Target, a bacterial muconolactone isomerase domain-containing protein: MKYLVIGNEGPGFFSSDEAIEIIENVVLPAFEELEELETEGSLVGGVPVGERSLAFIIEADSHDDVDRTLRSLPMWGAMEWEVTPLQDFELRTQQEREILKDLKKKS

Starting nanobody: EVQLVESGGGLVQTGDSLRLSCAASGSSISKKDLAWFRQAPGKQRELVARVFRAGGTVYADFAKVRFTISRDTAKQTVYLQMSSLRPEDTAVYYCAVRIGDDVYWGQGTQVTVSS

Structure prediction before any mutation:
Amino acid sequence: MKYLVIGNEGPGFFSSDEAIEIIENVVLPAFEELEELETEGSLVGGVPVGERSLAFIIEADSHDDVDRTLRSLPMWGAMEWEVTPLQDFELRTQQEREILKDLKKKS
Amino acid sequence: EVQLVESGGGLVQTGDSLRLSCAASGSSISKKDLAWFRQAPGKQRELVARVFRAGGTVYADFAKVRFTISRDTAKQTVYLQMSSLRPEDTAVYYCAVRIGDDVYWGQGTQVTVSS
Repeated sequence: MKYLVIGNEGPGFFSSDEAIEIIENVVLPAFEELEELETEGSLVGGVPVGERSLAFIIEADSHDDVDRTLRSLPMWGAMEWEVTPLQDFELRTQQEREILKDLKKKS
Repeated sequence: EVQLVESGGGLVQTGDSLRLSCAASGSSISKKDLAWFRQAPGKQRELVARVFRAGGTVYADFAKVRFTISRDTAKQTVYLQMSSLRPEDTAVYYCAVRIGDDVYWGQGTQVTVSS
């Protein structure tokens, strides 16, 4: 199943020295994990240009698997997350055809 | 105006525990980035621990096992629980908050750990 994931409000910094700590221990490890997921084909997306955010679609078997993956990211606690399950276009097309069929029976 | 006031420092012995408090006024600390830093004589100020606005935490290597940062929004206070203190923890400890792009610092509280 596909899930749209938005991560917002990426971390700012208290100082240049603290920024080094956060980038090295939180930000870069999180991006390395995201790149691995992308290489495996589980994830497609990126960073909205000019923003401290993430926007991607991830393939997973369940919402529990999505939650587990997000919680494993070093940036999990540093961002606000929105997860939206996505329906396949093919399934929606079938549903719209059934709606149309039913409406034509009633007309 | 945002103000931060640290307290709870003092002279303690190696192995002791100590809890630092940072009282905030002038803005809510709810869903804000908060941190403790320290500065020993002749050294640069260094990160001790940070709690992110979403609730995650990061600790410096020296603090990962021995120190815990927390916030109490009802009391408008951020804490640093320190255990198994060592002489090298001797420093002035500062709390800080980020609000928007601005950083506000407390005046600091001295922690001295005798051998």

The site spans the target's E9–F14 loop, a helix carrying E18, E21, I22, N25 and V26, and a patch from G77 to E80. Numbering runs sequentially along each chain, not by an antibody scheme. All structures and binding outcomes here are computed predictions, not measurements. Each step mutates the template, the best nanobody so far.

Step 1. What does R53->N + V97->P do? R53 in CDR2 forms a salt bridge with target E9, while V97 in CDR3 grazes target F14.

Result: Predicted affinity decreases sharply, and no reliable pose emerges. The lost charge pair or proline's backbone constraint could be responsible.

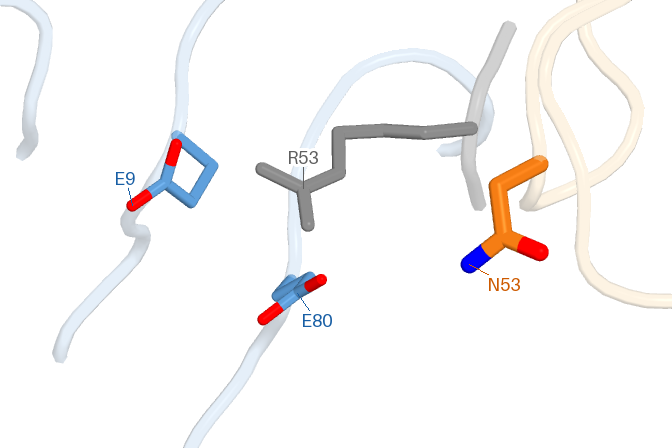
R53->N near target E9 and E80, with the old side chain gray, the new one orange and target residues blue. Dashes in these pictures mark polar contacts in a single prediction; the description keeps to bonds found in a majority of the models.

Step 2. How does F52->L + R98->G fare? F52 in CDR2 rests against target P11, I22 and A78. R98 in CDR3 contacts target G12 and F14 and hydrogen-bonds to the F13 backbone.

Result: The pair is computed to be highly unfavorable, leaving the nanobody's placement uncertain. Both side chains shrink, probably removing contact surface.

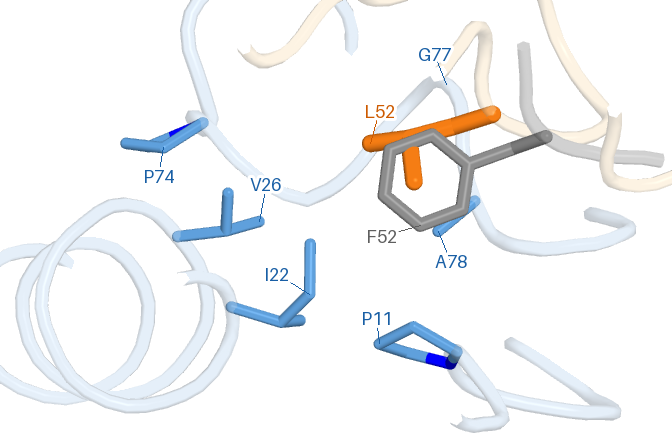
F52->L among target P11, I22, V26 and A78.

Step 3. What about F52->K + G55->S? F52 has nonpolar partners, and G55 in CDR2 shares a backbone hydrogen bond with target G77.

Result: This variant is predicted to bind far more weakly, with no trustworthy pose. Burying a charge may be costly, or serine may distort the turn.

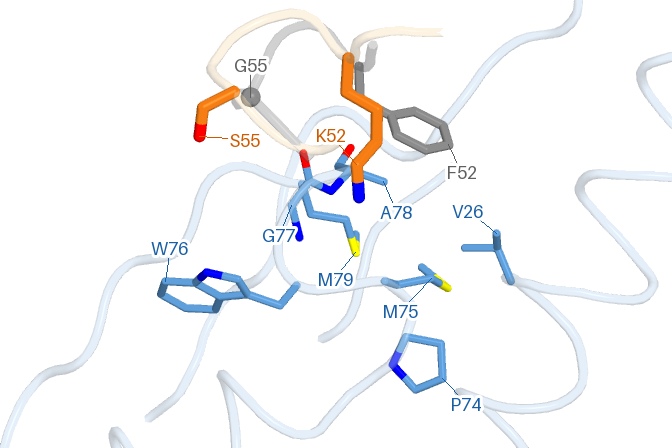
F52->K + G55->S laid onto the template's pose, near target V26 and P74 through M79.

Step 4. Does V97->I matter, given that valine only brushes target F14?

Result: Predicted affinity is essentially unchanged, and the template stays. Isoleucine makes the same marginal contact, so its extra carbon apparently adds little.

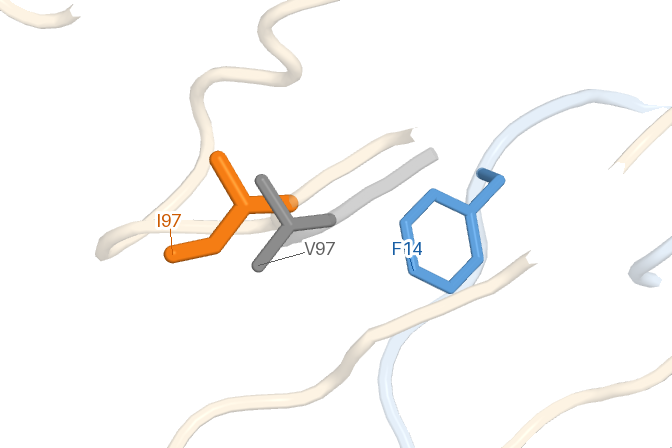
V97->I beside target F14.

Step 5. What follows from R50->L + R98->I? R50 in CDR2 forms a salt bridge with target E18, hydrogen-bonds to the G12 backbone and touches F14. R98 holds the same target loop.

Result: The mutations are predicted to weaken binding greatly, and no convincing complex forms. Hydrocarbon side chains cannot replace the arginines' polar bonds, though either loss could dominate.

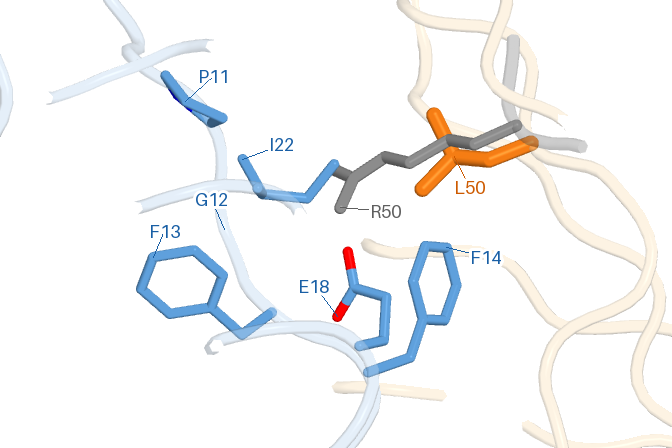
R50->L near target G12, F14, E18 and I22.

Step 6. What happens with D33->R + R98->L? D33 in CDR1 lies against target F14, as does R98.

Result: Predicted affinity decreases. R33 gains a salt bridge to target E9 and hydrogen bonds to the G10 and P11 backbones, and L98 contacts target G12 through F14. However, the bond to target F13 disappears, and binder A54 leaves target G77. The contacts alone do not explain the net loss.

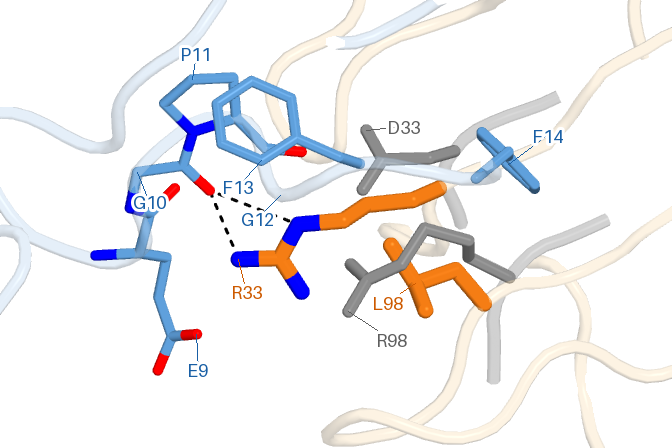
D33->R + R98->L along target E9 through F14.

Step 7. What is the effect of L34->F, at a CDR1 position that scarcely reaches target F14?

Result: It is computed to be neutral and is not kept. The ring hardly reaches F14 either, suggesting that this position contributes little directly.

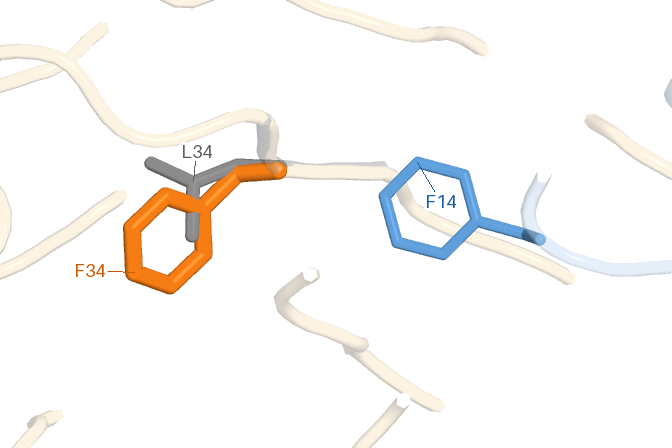
L34->F beside target F14.

Step 8. How does R53->H + R98->K compare? R53 pairs with target E9. R98 bonds to the target's F13 backbone and sits near the like-charged target R52.

Result: The pair is predicted to strengthen binding and becomes the template. H53 hydrogen-bonds to the backbone of target E9, K98 lies along target G12 through F14, and binder V58 shifts from target I22 to V26. Less repulsion from target R52 may help, but neither mutation is tested alone.

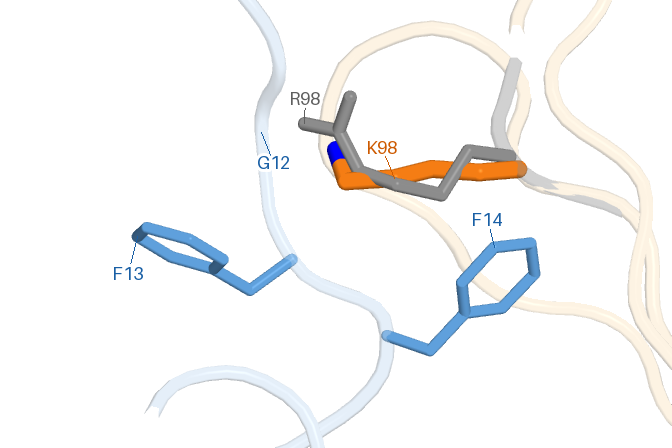
R98->K beside target G12, F13 and F14.

Step 9. What does D33->E do, lengthening the acidic side chain that touches target F14?

Result: The variant is predicted to bind more weakly. E33 still touches F14, and binder R50 and V58 regain packing with target E18 and I22, so the contacts offer no clear explanation.

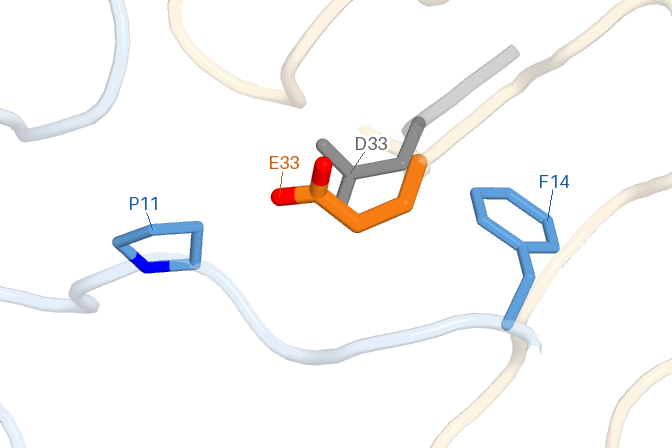
D33->E near target P11 and F14.

Step 10. How does F52->V fare, replacing the ring that meets target P11, I22 and A78?

Result: A large decrease in predicted affinity follows, with no dependable pose. Valine is probably too short to span these partners.

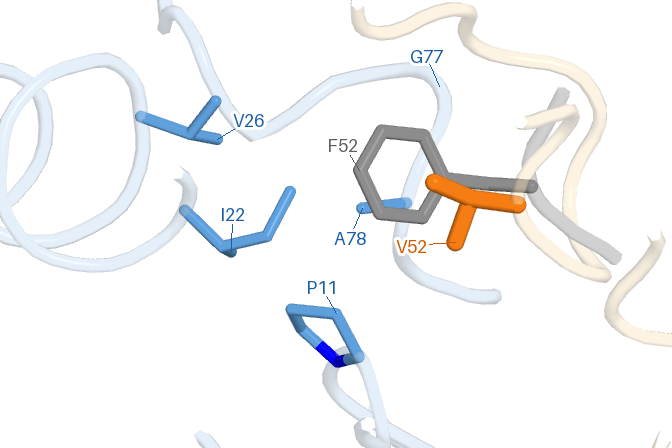
F52->V among target P11, I22, V26 and A78.

Step 11. What about V103->F, where the CDR3 valine leans on target F14?

Result: This is computed to be strongly unfavorable. F103 reaches both target F13 and F14, but binder K98 loses its packing against target G12 and F13. The ring may crowd the lysine away from the loop.

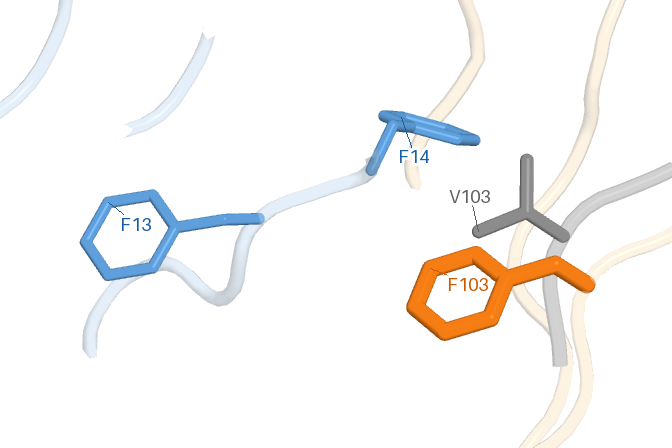
V103->F beside target F13 and F14.

Step 12. What does F52->L do by itself, at the contact with target P11, I22 and A78?

Result: Leucine is predicted to weaken binding severely, and the pose is unresolved. Hydrophobicity alone seems insufficient without the ring's size and flat shape.

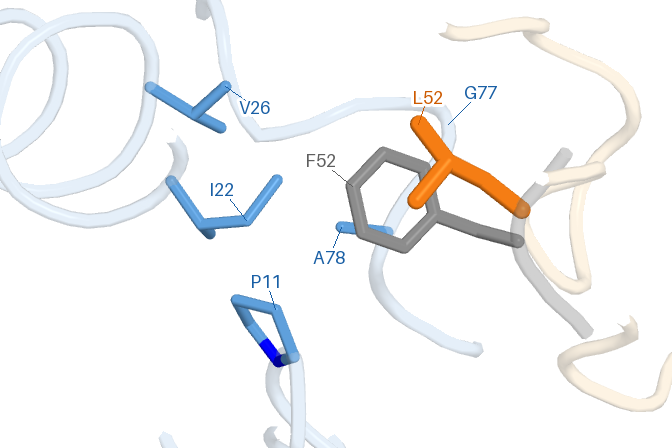
F52->L near target P11, I22, G77 and A78.

Step 13. What comes of V58->Y, where the CDR2 valine touches V26 on the target helix?

Result: Predicted affinity increases, making this the new template. Y58 lies against target E21, I22, N25 and V26 and hydrogen-bonds to E21 and N25. Tyrosine likely suits this mixed surface by offering both a ring and a hydroxyl. Elsewhere, binder D33 gains a bond to the target G12 backbone, and binder F52 reaches target G77, while G55 loses its bond there.

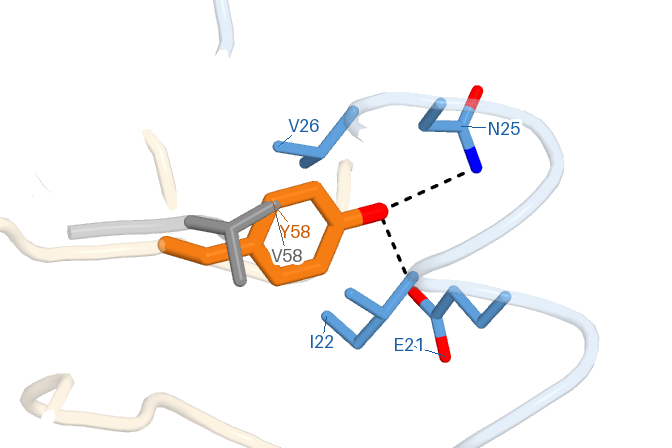
V58->Y beside target E21, I22, N25 and V26.

Step 14. Does K31->N + G100->S make a difference? K31 in CDR1 skims target E80, and G100 in CDR3 has no lasting target contact.

Result: Predicted binding stays about level, so the template is retained. Neither new residue engages the target steadily, which probably explains the indifference.

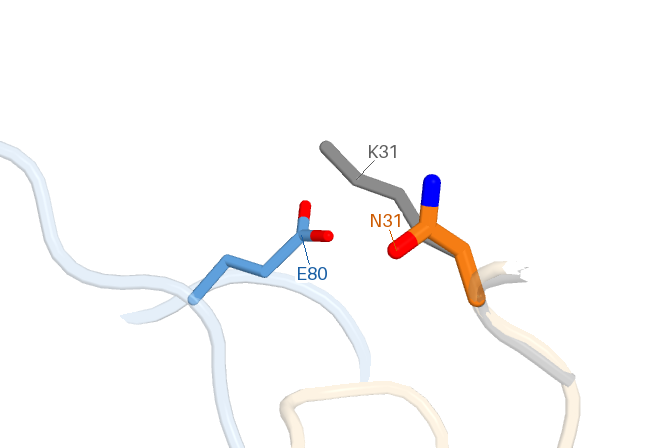
K31->N near target E80.

Step 15. What happens with R50->N + F52->D? R50 now engages target G12, F14, E18 and I22, while F52 meets target P11, I22, G77 and A78.

Result: The design is predicted to bind much more weakly and cannot be placed reliably. Losing the salt bridge and putting an acid against nonpolar residues are both plausible causes.

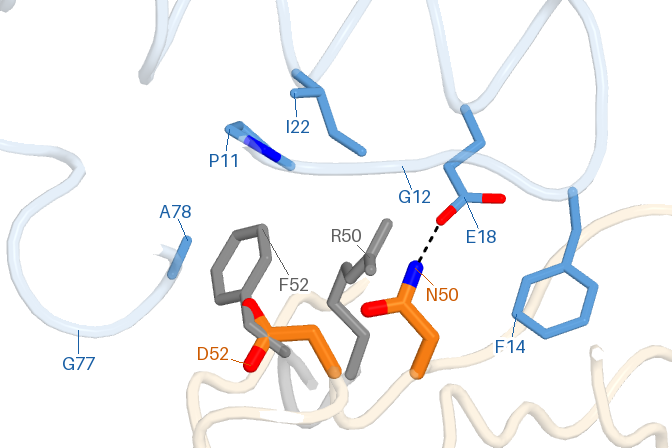
R50->N + F52->D near target P11, F14, E18, I22 and A78.

Step 16. How does D33->Y + A96->Q fare? D33 bonds to the target G12 backbone, and both it and A96 in CDR3 border target F14.

Result: The combination is computed to be very unfavorable, with no credible pose. Larger side chains may fill the space that F14 needs.

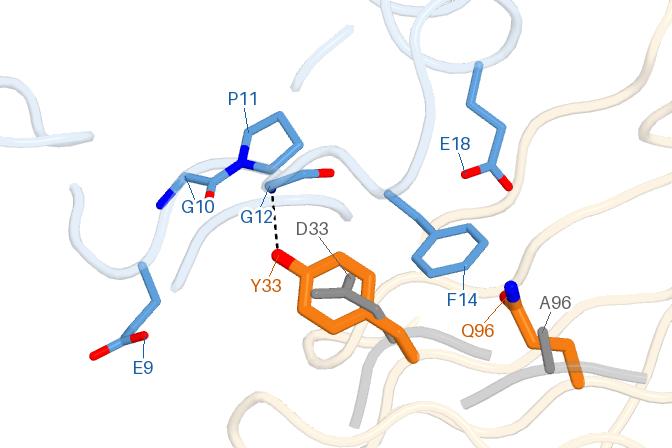
D33->Y + A96->Q near target E9, G12, F14 and E18.

Step 17. What does F52->V do with Y58 present, where the F52 ring contacts target P11, I22, G77 and A78?

Result: Predicted affinity again decreases steeply, and the pose is uncertain. The tyrosine's helix contacts apparently cannot make up for the missing ring.

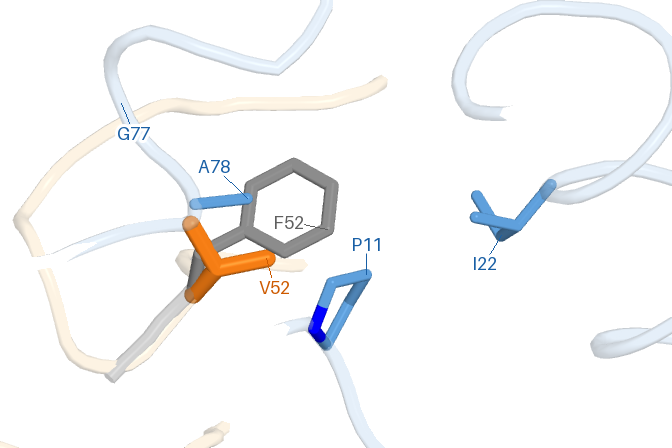
F52->V among target P11, I22, G77 and A78.

The best design carries R53->H + V58->Y + R98->K. It is predicted to bind far more tightly than the start, with moderate confidence in the modelled interface.

Final nanobody: EVQLVESGGGLVQTGDSLRLSCAASGSSISKKDLAWFRQAPGKQRELVARVFHAGGTYYADFAKVRFTISRDTAKQTVYLQMSSLRPEDTAVYYCAVKIGDDVYWGQGTQVTVSS

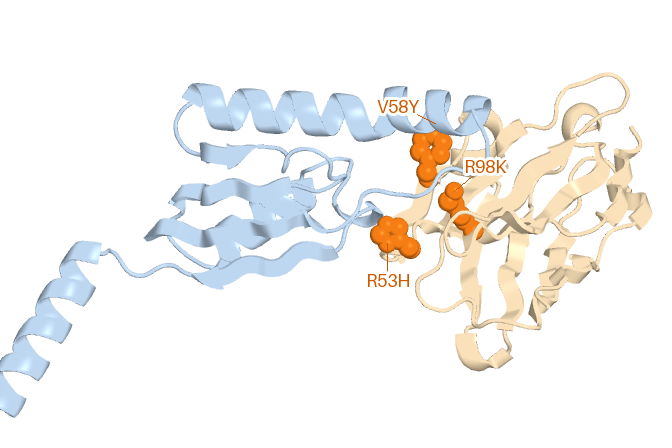
The final complex, with the target pale blue, the nanobody pale orange and the mutated side chains H53, Y58 and K98 as orange spheres.

For this target, the predictions favor two aromatic residues in CDR2: phenylalanine at 52, bridging target P11, I22 and A78, and tyrosine at 58, packing and hydrogen-bonding along the helix. They also favor H53 and K98, taken together, over arginines beside the target loop. Binder R50 appears worth keeping for its salt bridge to target E18, although it is only ever replaced alongside another mutation.

Target F14 sits among binder D33, A35, F37, R50, A96, K98 and V103. Here the predictions favor a short aspartate at 33, a compact valine at 103 and, less certainly, alanine at 96. They argue against adding bulk at these three positions, or trading the ring at 52 for a smaller or charged side chain.